# Editing an antibody against archaeal TATA-box-binding protein

Our target was an archaeal TATA-box-binding protein, or possibly one domain of it, from a family that recognizes promoter DNA.

Target sequence: MRKGGIKIKKDATVTVQNIVASINLGGRVQLEETARSLPRSMYEPEQFPGLIHRMLDPKTVILIFTSGKLVCTGAKTEKDVFRSVNNLHSTLEEKNLMIYD

The site spanned strands and neighbouring loops. The strands offered hydrophobic I52, M55, V61 and L63 alongside R54, while the loops supplied R40, E44, Q47 and K59, among others.

Our binder was an antibody Fv with a heavy chain (HC) and a light chain (LC), each numbered sequentially. Residues without a chain label belong to the target.

Starting design: VH: QVQLQHSGGGLEQPGGSLRISCAASGFTINSYIMSWVRQAPGKGLQWVSTIYTIINTGHYADSVRGRFTVSRDTSKNMVYLQMNSLRVEDTALYYCVKALLGFDFWGQGTLVTVSS VL: DIQMTQSPATLSVSPGETVTLSCRASQSIDNDLAWYRHKAGQAPMILVSGASSRESGAPARFSGSGYGTEFTLTITSLQSEDFAVYYCLQSYHEPPTFGQGTKVEVK

Predicted structure:
Amino acid sequence: MRKGGIKIKKDATVTVQNIVASINLGGRVQLEETARSLPRSMYEPEQFPGLIHRMLDPKTVILIFTSGKLVCTGAKTEKDVFRSVNNLHSTLEEKNLMIYD
Amino acid sequence: QVQLQHSGGGLEQPGGSLRISCAASGFTINSYIMSWVRQAPGKGLQWVSTIYTIINTGHYADSVRGRFTVSRDTSKNMVYLQMNSLRVEDTALYYCVKALLGFDFWGQGTLVTVSS
Amino acid sequence: DIQMTQSPATLSVSPGETVTLSCRASQSIDNDLAWYRHKAGQAPMILVSGASSRESGAPARFSGSGYGTEFTLTITSLQSEDFAVYYCLQSYHEPPTFGQGTKVEVK
Repeated sequence: MRKGGIKIKKDATVTVQNIVASINLGGRVQLEETARSLPRSMYEPEQFPGLIHRMLDPKTVILIFTSGKLVCTGAKTEKDVFRSVNNLHSTLEEKNLMIYD
Repeated sequence: QVQLQHSGGGLEQPGGSLRISCAASGFTINSYIMSWVRQAPGKGLQWVSTIYTIINTGHYADSVRGRFTVSRDTSKNMVYLQMNSLRVEDTALYYCVKALLGFDFWGQGTLVTVSS
Repeated sequence: DIQMTQSPATLSVSPGETVTLSCRASQSIDNDLAWYRHKAGQAPMILVSGASSRESGAPARFSGSGYGTEFTLTITSLQSEDFAVYYCLQSYHEPPTFGQGTKVEVK
């Protein structure tokens, strides 16, 4: 059953195609070093001020800004948004790419 | 039912310009990454460009950088490839591709021929 | 750029056979490898992503494996629609690069 109490035929199917989420990591990110350290990453600040990272599992695209703001797109479930963000954040910490002040 | 409809192909002379287009239906292009991949006659597949549609930012193969521009019109759900300073080696079947990580769904392609 | 090398270049086989196609990357791409079938006159079709994950719509007879630099695609019980050219693609490093293709043809 979807939110709002709407009744749907038993055999109806709803598929979420894409979720766009904004997240704050609570620390700054070293974007140039991140682009050199992570696969599937592009950082061309003349074109776009954030780093574009493509995550293989879950299949998502994450925009990473120096401020620690993330934009996660391409996830089909909220659970996959959290998995993507947590996986990325763990990787950034393991590689010492976060700055906390 | 995802569909990618091509248009705008044809014959050009070296140094000329051509714009090819891709109309998407069954999904919103702003929710995905869109790419162009080409196949020259008798050759394999070659990535040409990618547009990160949500931020309207293009990324290009070295062989086309500076000559080709990828763009989109989210209101019409369209992707474009503007090809300037065309060369004979740009002759190919150009595919529009719905992408996220890999190239998930491909259009049928449009032929671009560059010859004098 | 990462070079992707496919082997064999051409494979002549009969329907119903099992075949294995190979793809080698010039440096590690972890498991960021996809396989495509390209039948004449049609758009390419994704079969496998992440080296081993069969995509929705791809027949169960396709399976992929590999990690690092060596990858394979296995097609069990080859069907008539499987006579086509197969490509591998890496997207681990920019730019994305394809292998040169393996043509699977009827004997």

Every structure and outcome here was computed, and no affinity was measured. At each step, a script edited the best design so far, the incumbent, and we compared the two.

## Step 1: HC L101I/LC S49M/LC Y92W

We began with HC L101I/LC S49M/LC Y92W, which underperformed the starting design in silico. Originally, HC L101 in CDR-H3 lay against M55, L56 and K59, framework residue LC S49 hydrogen-bonded to K59, and LC Y92 in CDR-L3 met P39 and R40. The variant could not be placed reliably, and we could not single out a cause.

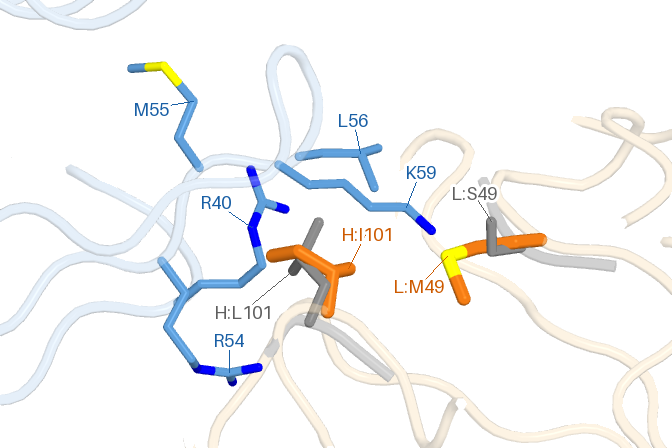
HC L101I and LC S49M near R54, M55, L56 and K59, with old side chains gray, new ones orange and target residues blue. In every panel, a dashed line is a polar contact in that particular model; the text goes by what most predictions agree on, which may be fewer bonds.

## Step 2: HC L101T

HC L101T outperformed the starting design in silico and became the incumbent. Threonine kept the leucine's partners, added contact with R54 and hydrogen-bonded to it through the binder's backbone. Elsewhere, HC D104 gained a salt bridge to K59 and LC D32 settled against R40, while HC I55 left L63. A smaller, polar side chain may have let the loop sit closer to this partly charged surface.

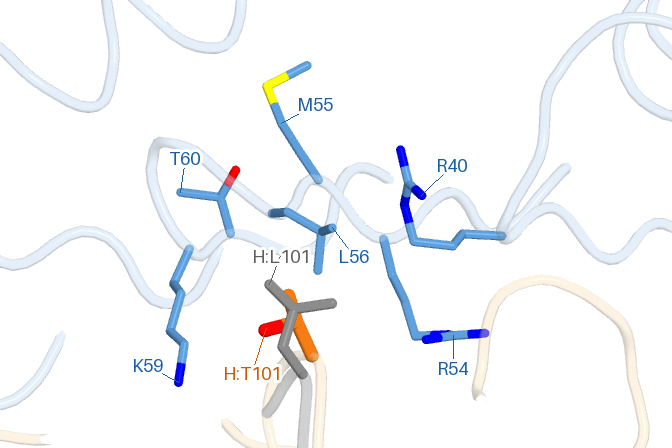
HC L101T with R54, M55, L56 and K59.

## Step 3: LC E94R

Reversing a CDR-L3 charge with LC E94R underperformed in silico. The glutamate had formed a salt bridge with R54. Arginine paired with E44 instead and leaned on M42, while LC Y92 lost its backbone hydrogen bond to R40. Apparently the new pairing did not repay those losses.

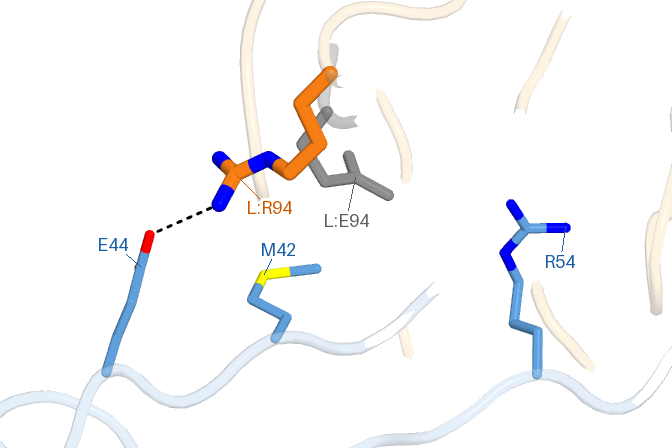
LC E94R with M42, E44 and R54.

## Step 4: HC L100D/LC N31F/LC D32L

The combination HC L100D/LC N31F/LC D32L underperformed by a wide margin in silico. HC L100 had rested on K59 and G74. In CDR-L1, LC N31 had grazed L56, while LC D32 contacted L56 and formed a salt bridge with R40. No dependable pose emerged. Losing either the leucine's packing or the aspartate's charge could have hurt, as could the added phenylalanine.

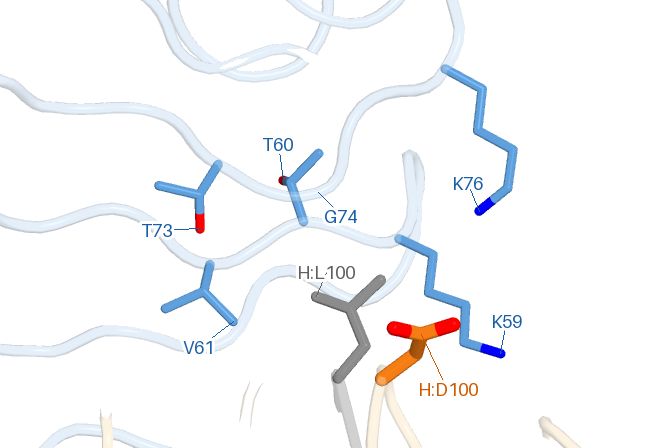
HC L100D with K59, V61 and G74.

## Step 5: LC Y92W

On its own, LC Y92W badly underperformed the incumbent in silico. The tyrosine had lain against P39, with its backbone hydrogen-bonded to that of R40. With tryptophan, the binding mode became uncertain. Aromatic rings often pack well on proline, but the larger indole may not have fitted here.

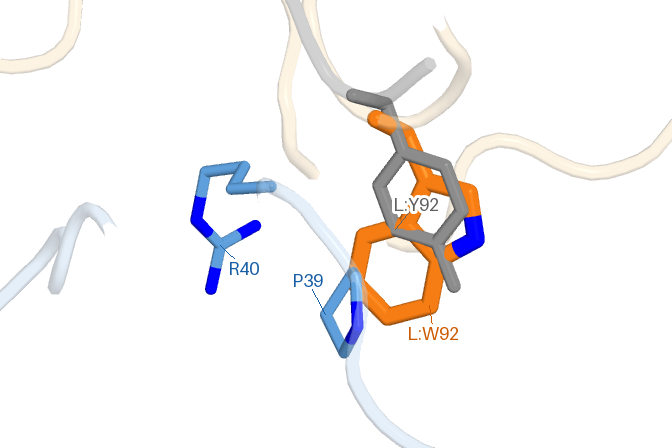
LC Y92W beside P39 and R40.

## Step 6: HC Y32H/LC S49R/LC Y92F

Next, HC Y32H/LC S49R/LC Y92F underperformed in silico. In CDR-H1, histidine gave up the tyrosine's contacts with Q17 and N18, whereas LC F92 preserved those with P39 and R40. LC R49 put a positive charge against K59, which lost its salt bridges to HC D104 and LC E55. The hydrogen bond from HC T101 to R54 also disappeared. Repulsion was a plausible cause, though no variant isolated it.

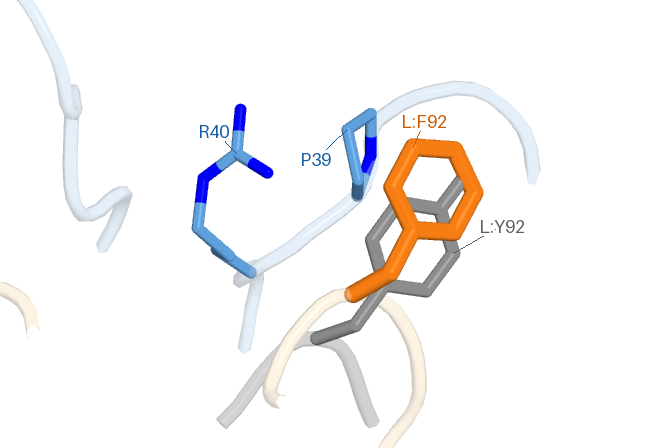
LC Y92F beside P39 and R40.

## Step 7: LC S91D

LC S91D, in CDR-L3, underperformed severely in silico. The serine had hydrogen-bonded to R54 through its backbone, and the variant yielded no trustworthy pose. An acid near arginine might sound attractive, but a carboxylate needs suitable room and geometry, which this position perhaps lacked.

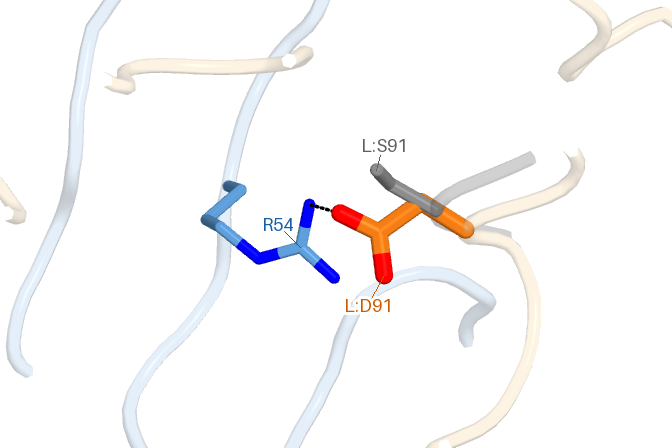
LC S91D near R54.

## Step 8: HC Y32K/LC S91N/LC Y92N

With HC Y32K/LC S91N/LC Y92N, the design again underperformed heavily in silico. These edits removed the rings that met N18 and P39 and enlarged the residue beside R54. The complex could not be modelled with confidence, so their separate effects remained unknown.

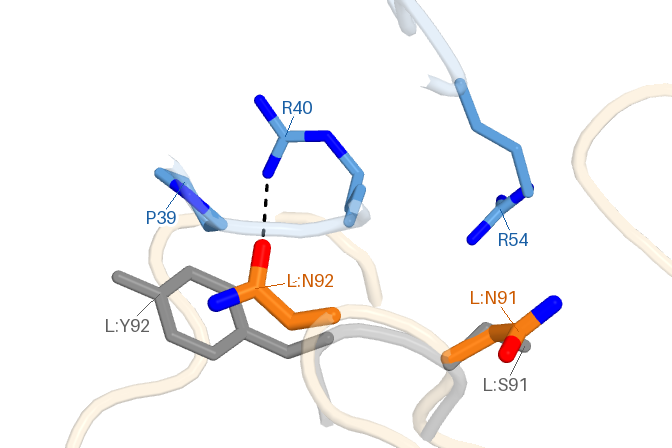
LC S91N and LC Y92N with P39, R40 and R54.

## Step 9: HC G58T

In CDR-H2, HC G58T outperformed the incumbent in silico and was carried forward. Glycine had only brushed Q47, but the threonine's backbone hydrogen-bonded to it. HC I55 regained L63 and HC T57 came against I52, although HC S31 lost its backbone hydrogen bond to N18. Threonine is less flexible than glycine and may have steadied the loop against the target.

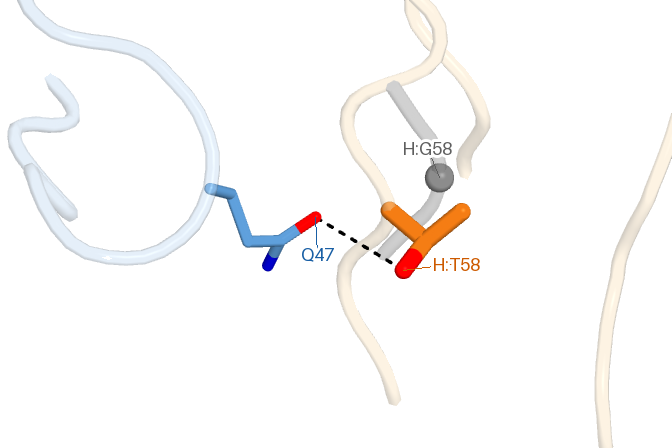
HC G58T beside Q47.

## Step 10: LC S53T

LC S53T performed on a par with the incumbent in silico and was not kept. Neither residue at this CDR-L2 position made lasting contact with the target, so the extra methyl group presumably had little to act on.

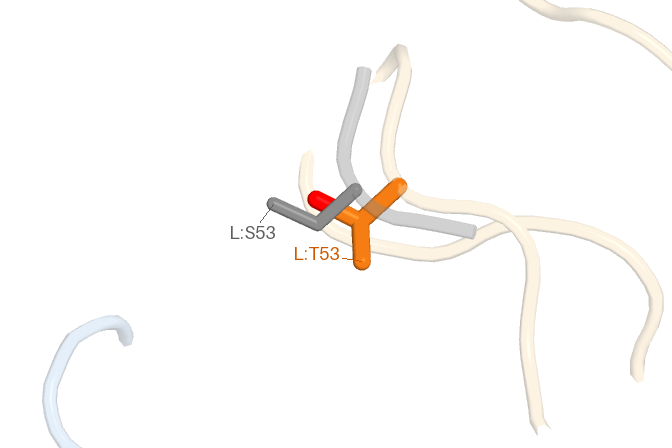
LC S53T, with no target residue close enough to draw.

## Step 11: LC E94R

Applied to the newer incumbent, LC E94R underperformed in silico, this time by a large margin. Arginine again exchanged the R54 salt bridge for one with E44, and the glutamate's contact with M42 went too. LC Y92 lost its hydrogen bond to R40, and HC T101 slipped off M55. The repeat suggested that pairing with R54 helped position the surrounding loops.

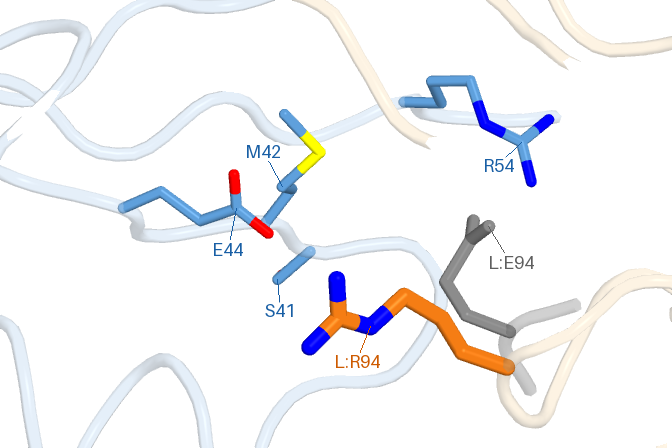
LC E94R with S41, M42, E44 and R54.

## Step 12: LC S91L

The LC S91L variant underperformed in silico. Leucine only skimmed R40 and R54, and the serine's backbone hydrogen bond was gone. HC T101 also lost its packing and hydrogen bond with R54, so the added bulk may have disturbed how both chains met that arginine.

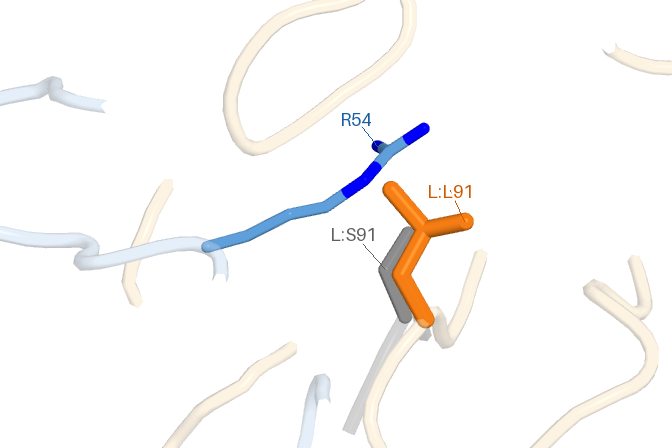
LC S91L near R54.

## Step 13: LC S91K

Lysine at the same position, LC S91K, also underperformed in silico. It kept the backbone hydrogen bond and lay along R54, but brought like charges together. HC I33 lost V61, HC T101 lost M55, and the salt bridge between HC D104 and K59 broke. Size and charge could both have contributed.

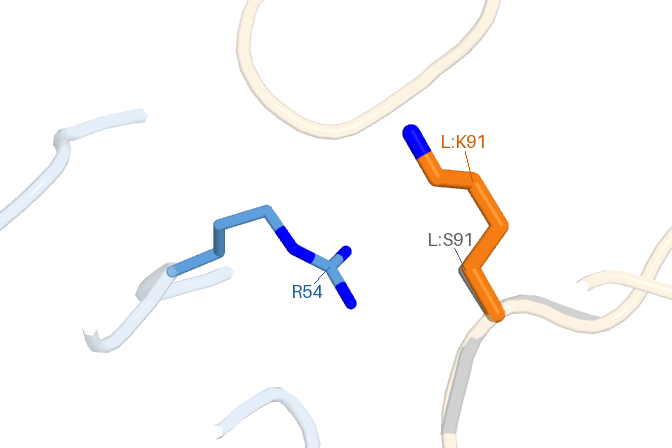
LC S91K near R54.

## Step 14: HC T57V

HC T57V outperformed the incumbent in silico and replaced it. Valine resembles threonine in shape, with a methyl in place of the hydroxyl. It kept the CDR-H2 contacts with Q47 and I52 and added F48, although HC Y32 lost its hydrogen bond to the Q17 backbone. A fully nonpolar side chain probably suited this hydrophobic patch better.

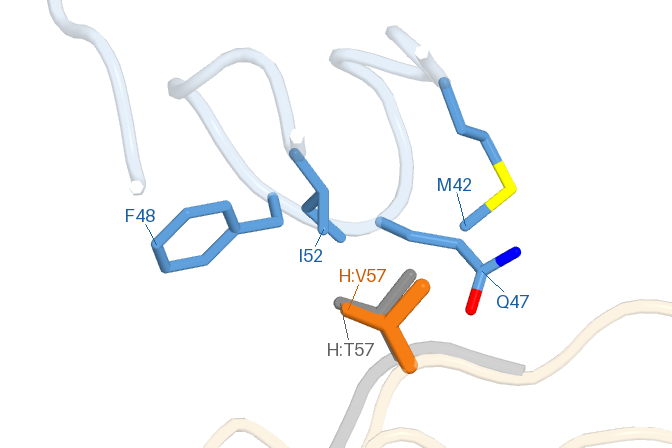
HC T57V with Q47, F48 and I52.

## Step 15: LC S91L

On this background, LC S91L once more underperformed in silico. This time the backbone hydrogen bond to R54 survived, so the contacts did not explain the result. Losing that bond could not be the whole reason leucine fared poorly.

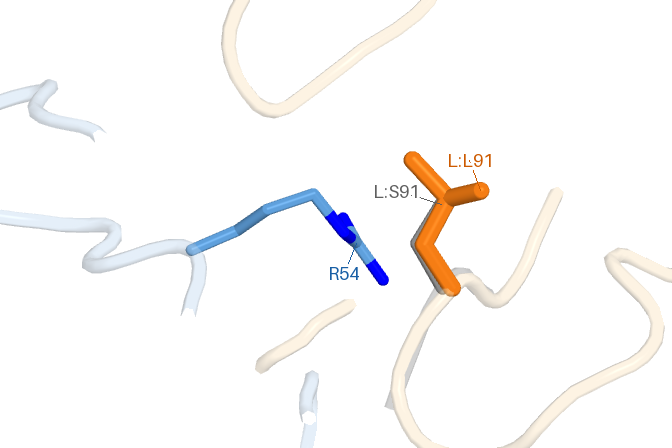
LC S91L and R54.

## Step 16: HC Y52R/LC D32A/LC Y92F

Together, HC Y52R/LC D32A/LC Y92F greatly underperformed in silico. HC Y52 in CDR-H2 had covered M42 and I52, and LC D32 had paired with R40. The variant gave no credible pose. Phenylalanine had preserved the tyrosine's contacts at LC position 92 in step 6, so suspicion fell more on the new charge near R54 and the missing acid, without separating them.

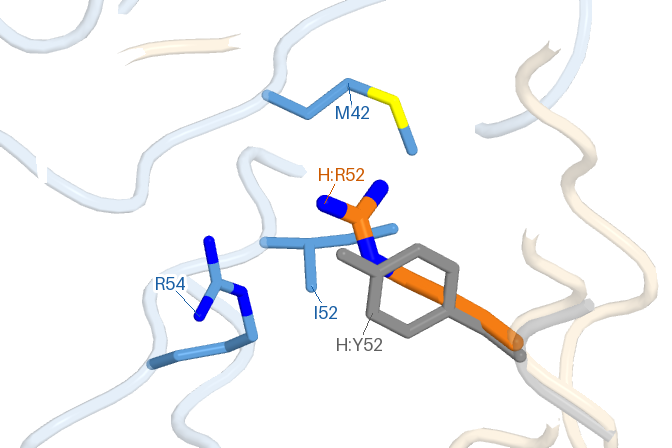
HC Y52R, laid onto the earlier design's pose, with M42, I52 and R54.

## Step 17: LC S49G

LC S49G roughly matched the incumbent in silico, and serine stayed. It had been only marginally in touch with K59, and glycine made no persistent contact. In this background the side chain seemed to contribute little.

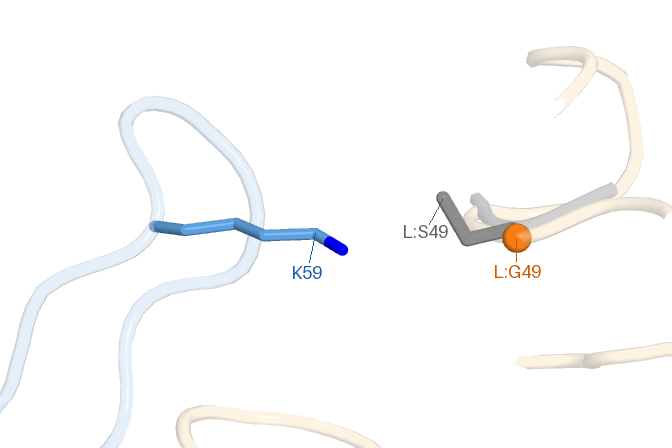
LC S49G near K59.

## Step 18: HC D104L/LC N31S/LC S91G

The set HC D104L/LC N31S/LC S91G outperformed the incumbent in silico and was adopted. In CDR-H3, HC L104 traded a salt bridge for packing against K59, whose long side chain offers nonpolar surface. LC S31 still grazed L56, and LC G91 retained the backbone hydrogen bond to R54.

New hydrogen bonds joined HC Y52 to R54, LC S49 to K59, and HC T101 to the M55 backbone, while HC T101 let go of R54. Glycine may have made room for this rearrangement, but no edit could be credited alone.

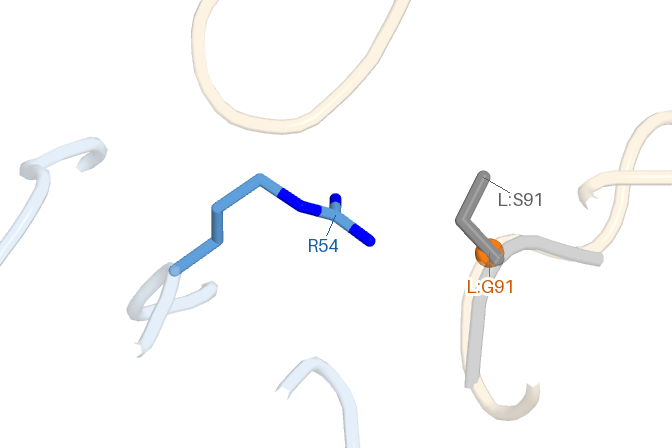
LC S91G beside R54.

## The resulting design

The design from step 18 was the best overall. It carried HC T57V/G58T/L101T/D104L and LC N31S/S91G, had a confidently predicted interface, and far outperformed the starting design in silico.

Final design: VH: QVQLQHSGGGLEQPGGSLRISCAASGFTINSYIMSWVRQAPGKGLQWVSTIYTIINVTHYADSVRGRFTVSRDTSKNMVYLQMNSLRVEDTALYYCVKALTGFLFWGQGTLVTVSS VL: DIQMTQSPATLSVSPGETVTLSCRASQSIDSDLAWYRHKAGQAPMILVSGASSRESGAPARFSGSGYGTEFTLTITSLQSEDFAVYYCLQGYHEPPTFGQGTKVEVK

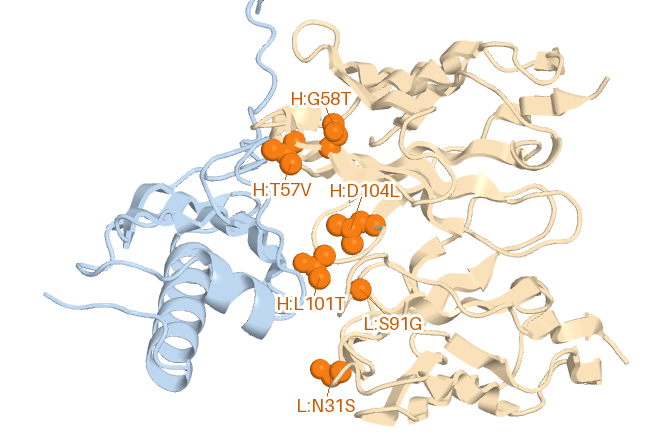
The whole final complex, with the target pale blue, the binder pale orange and side chains that differ from the start as orange spheres.

## What this target wants from a binder

The predictions favored hydrophobic coverage of F48, I52 and L63 by HC I55 and HC V57, with HC T58 bonding to Q47 through its backbone. HC Y52 covered M42 and I52, and HC I33 met V61. Against M55 and L56, the predictions preferred a small polar threonine to leucine at HC position 101.

The favored designs also paired the target's basic residues with acids: LC E94 with R54, LC D32 with R40 and LC E55 with K59. Only the first was tested alone, and K59 also accepted leucine packing from HC positions 100 and 104. LC position 91 did best with serine or glycine, while LC position 92 suited a tyrosine-sized ring against P39.

Above all, the predictions argued against tryptophan at LC position 92, anything larger than serine at LC position 91, and new positive charge beside R54 or, less certainly, K59.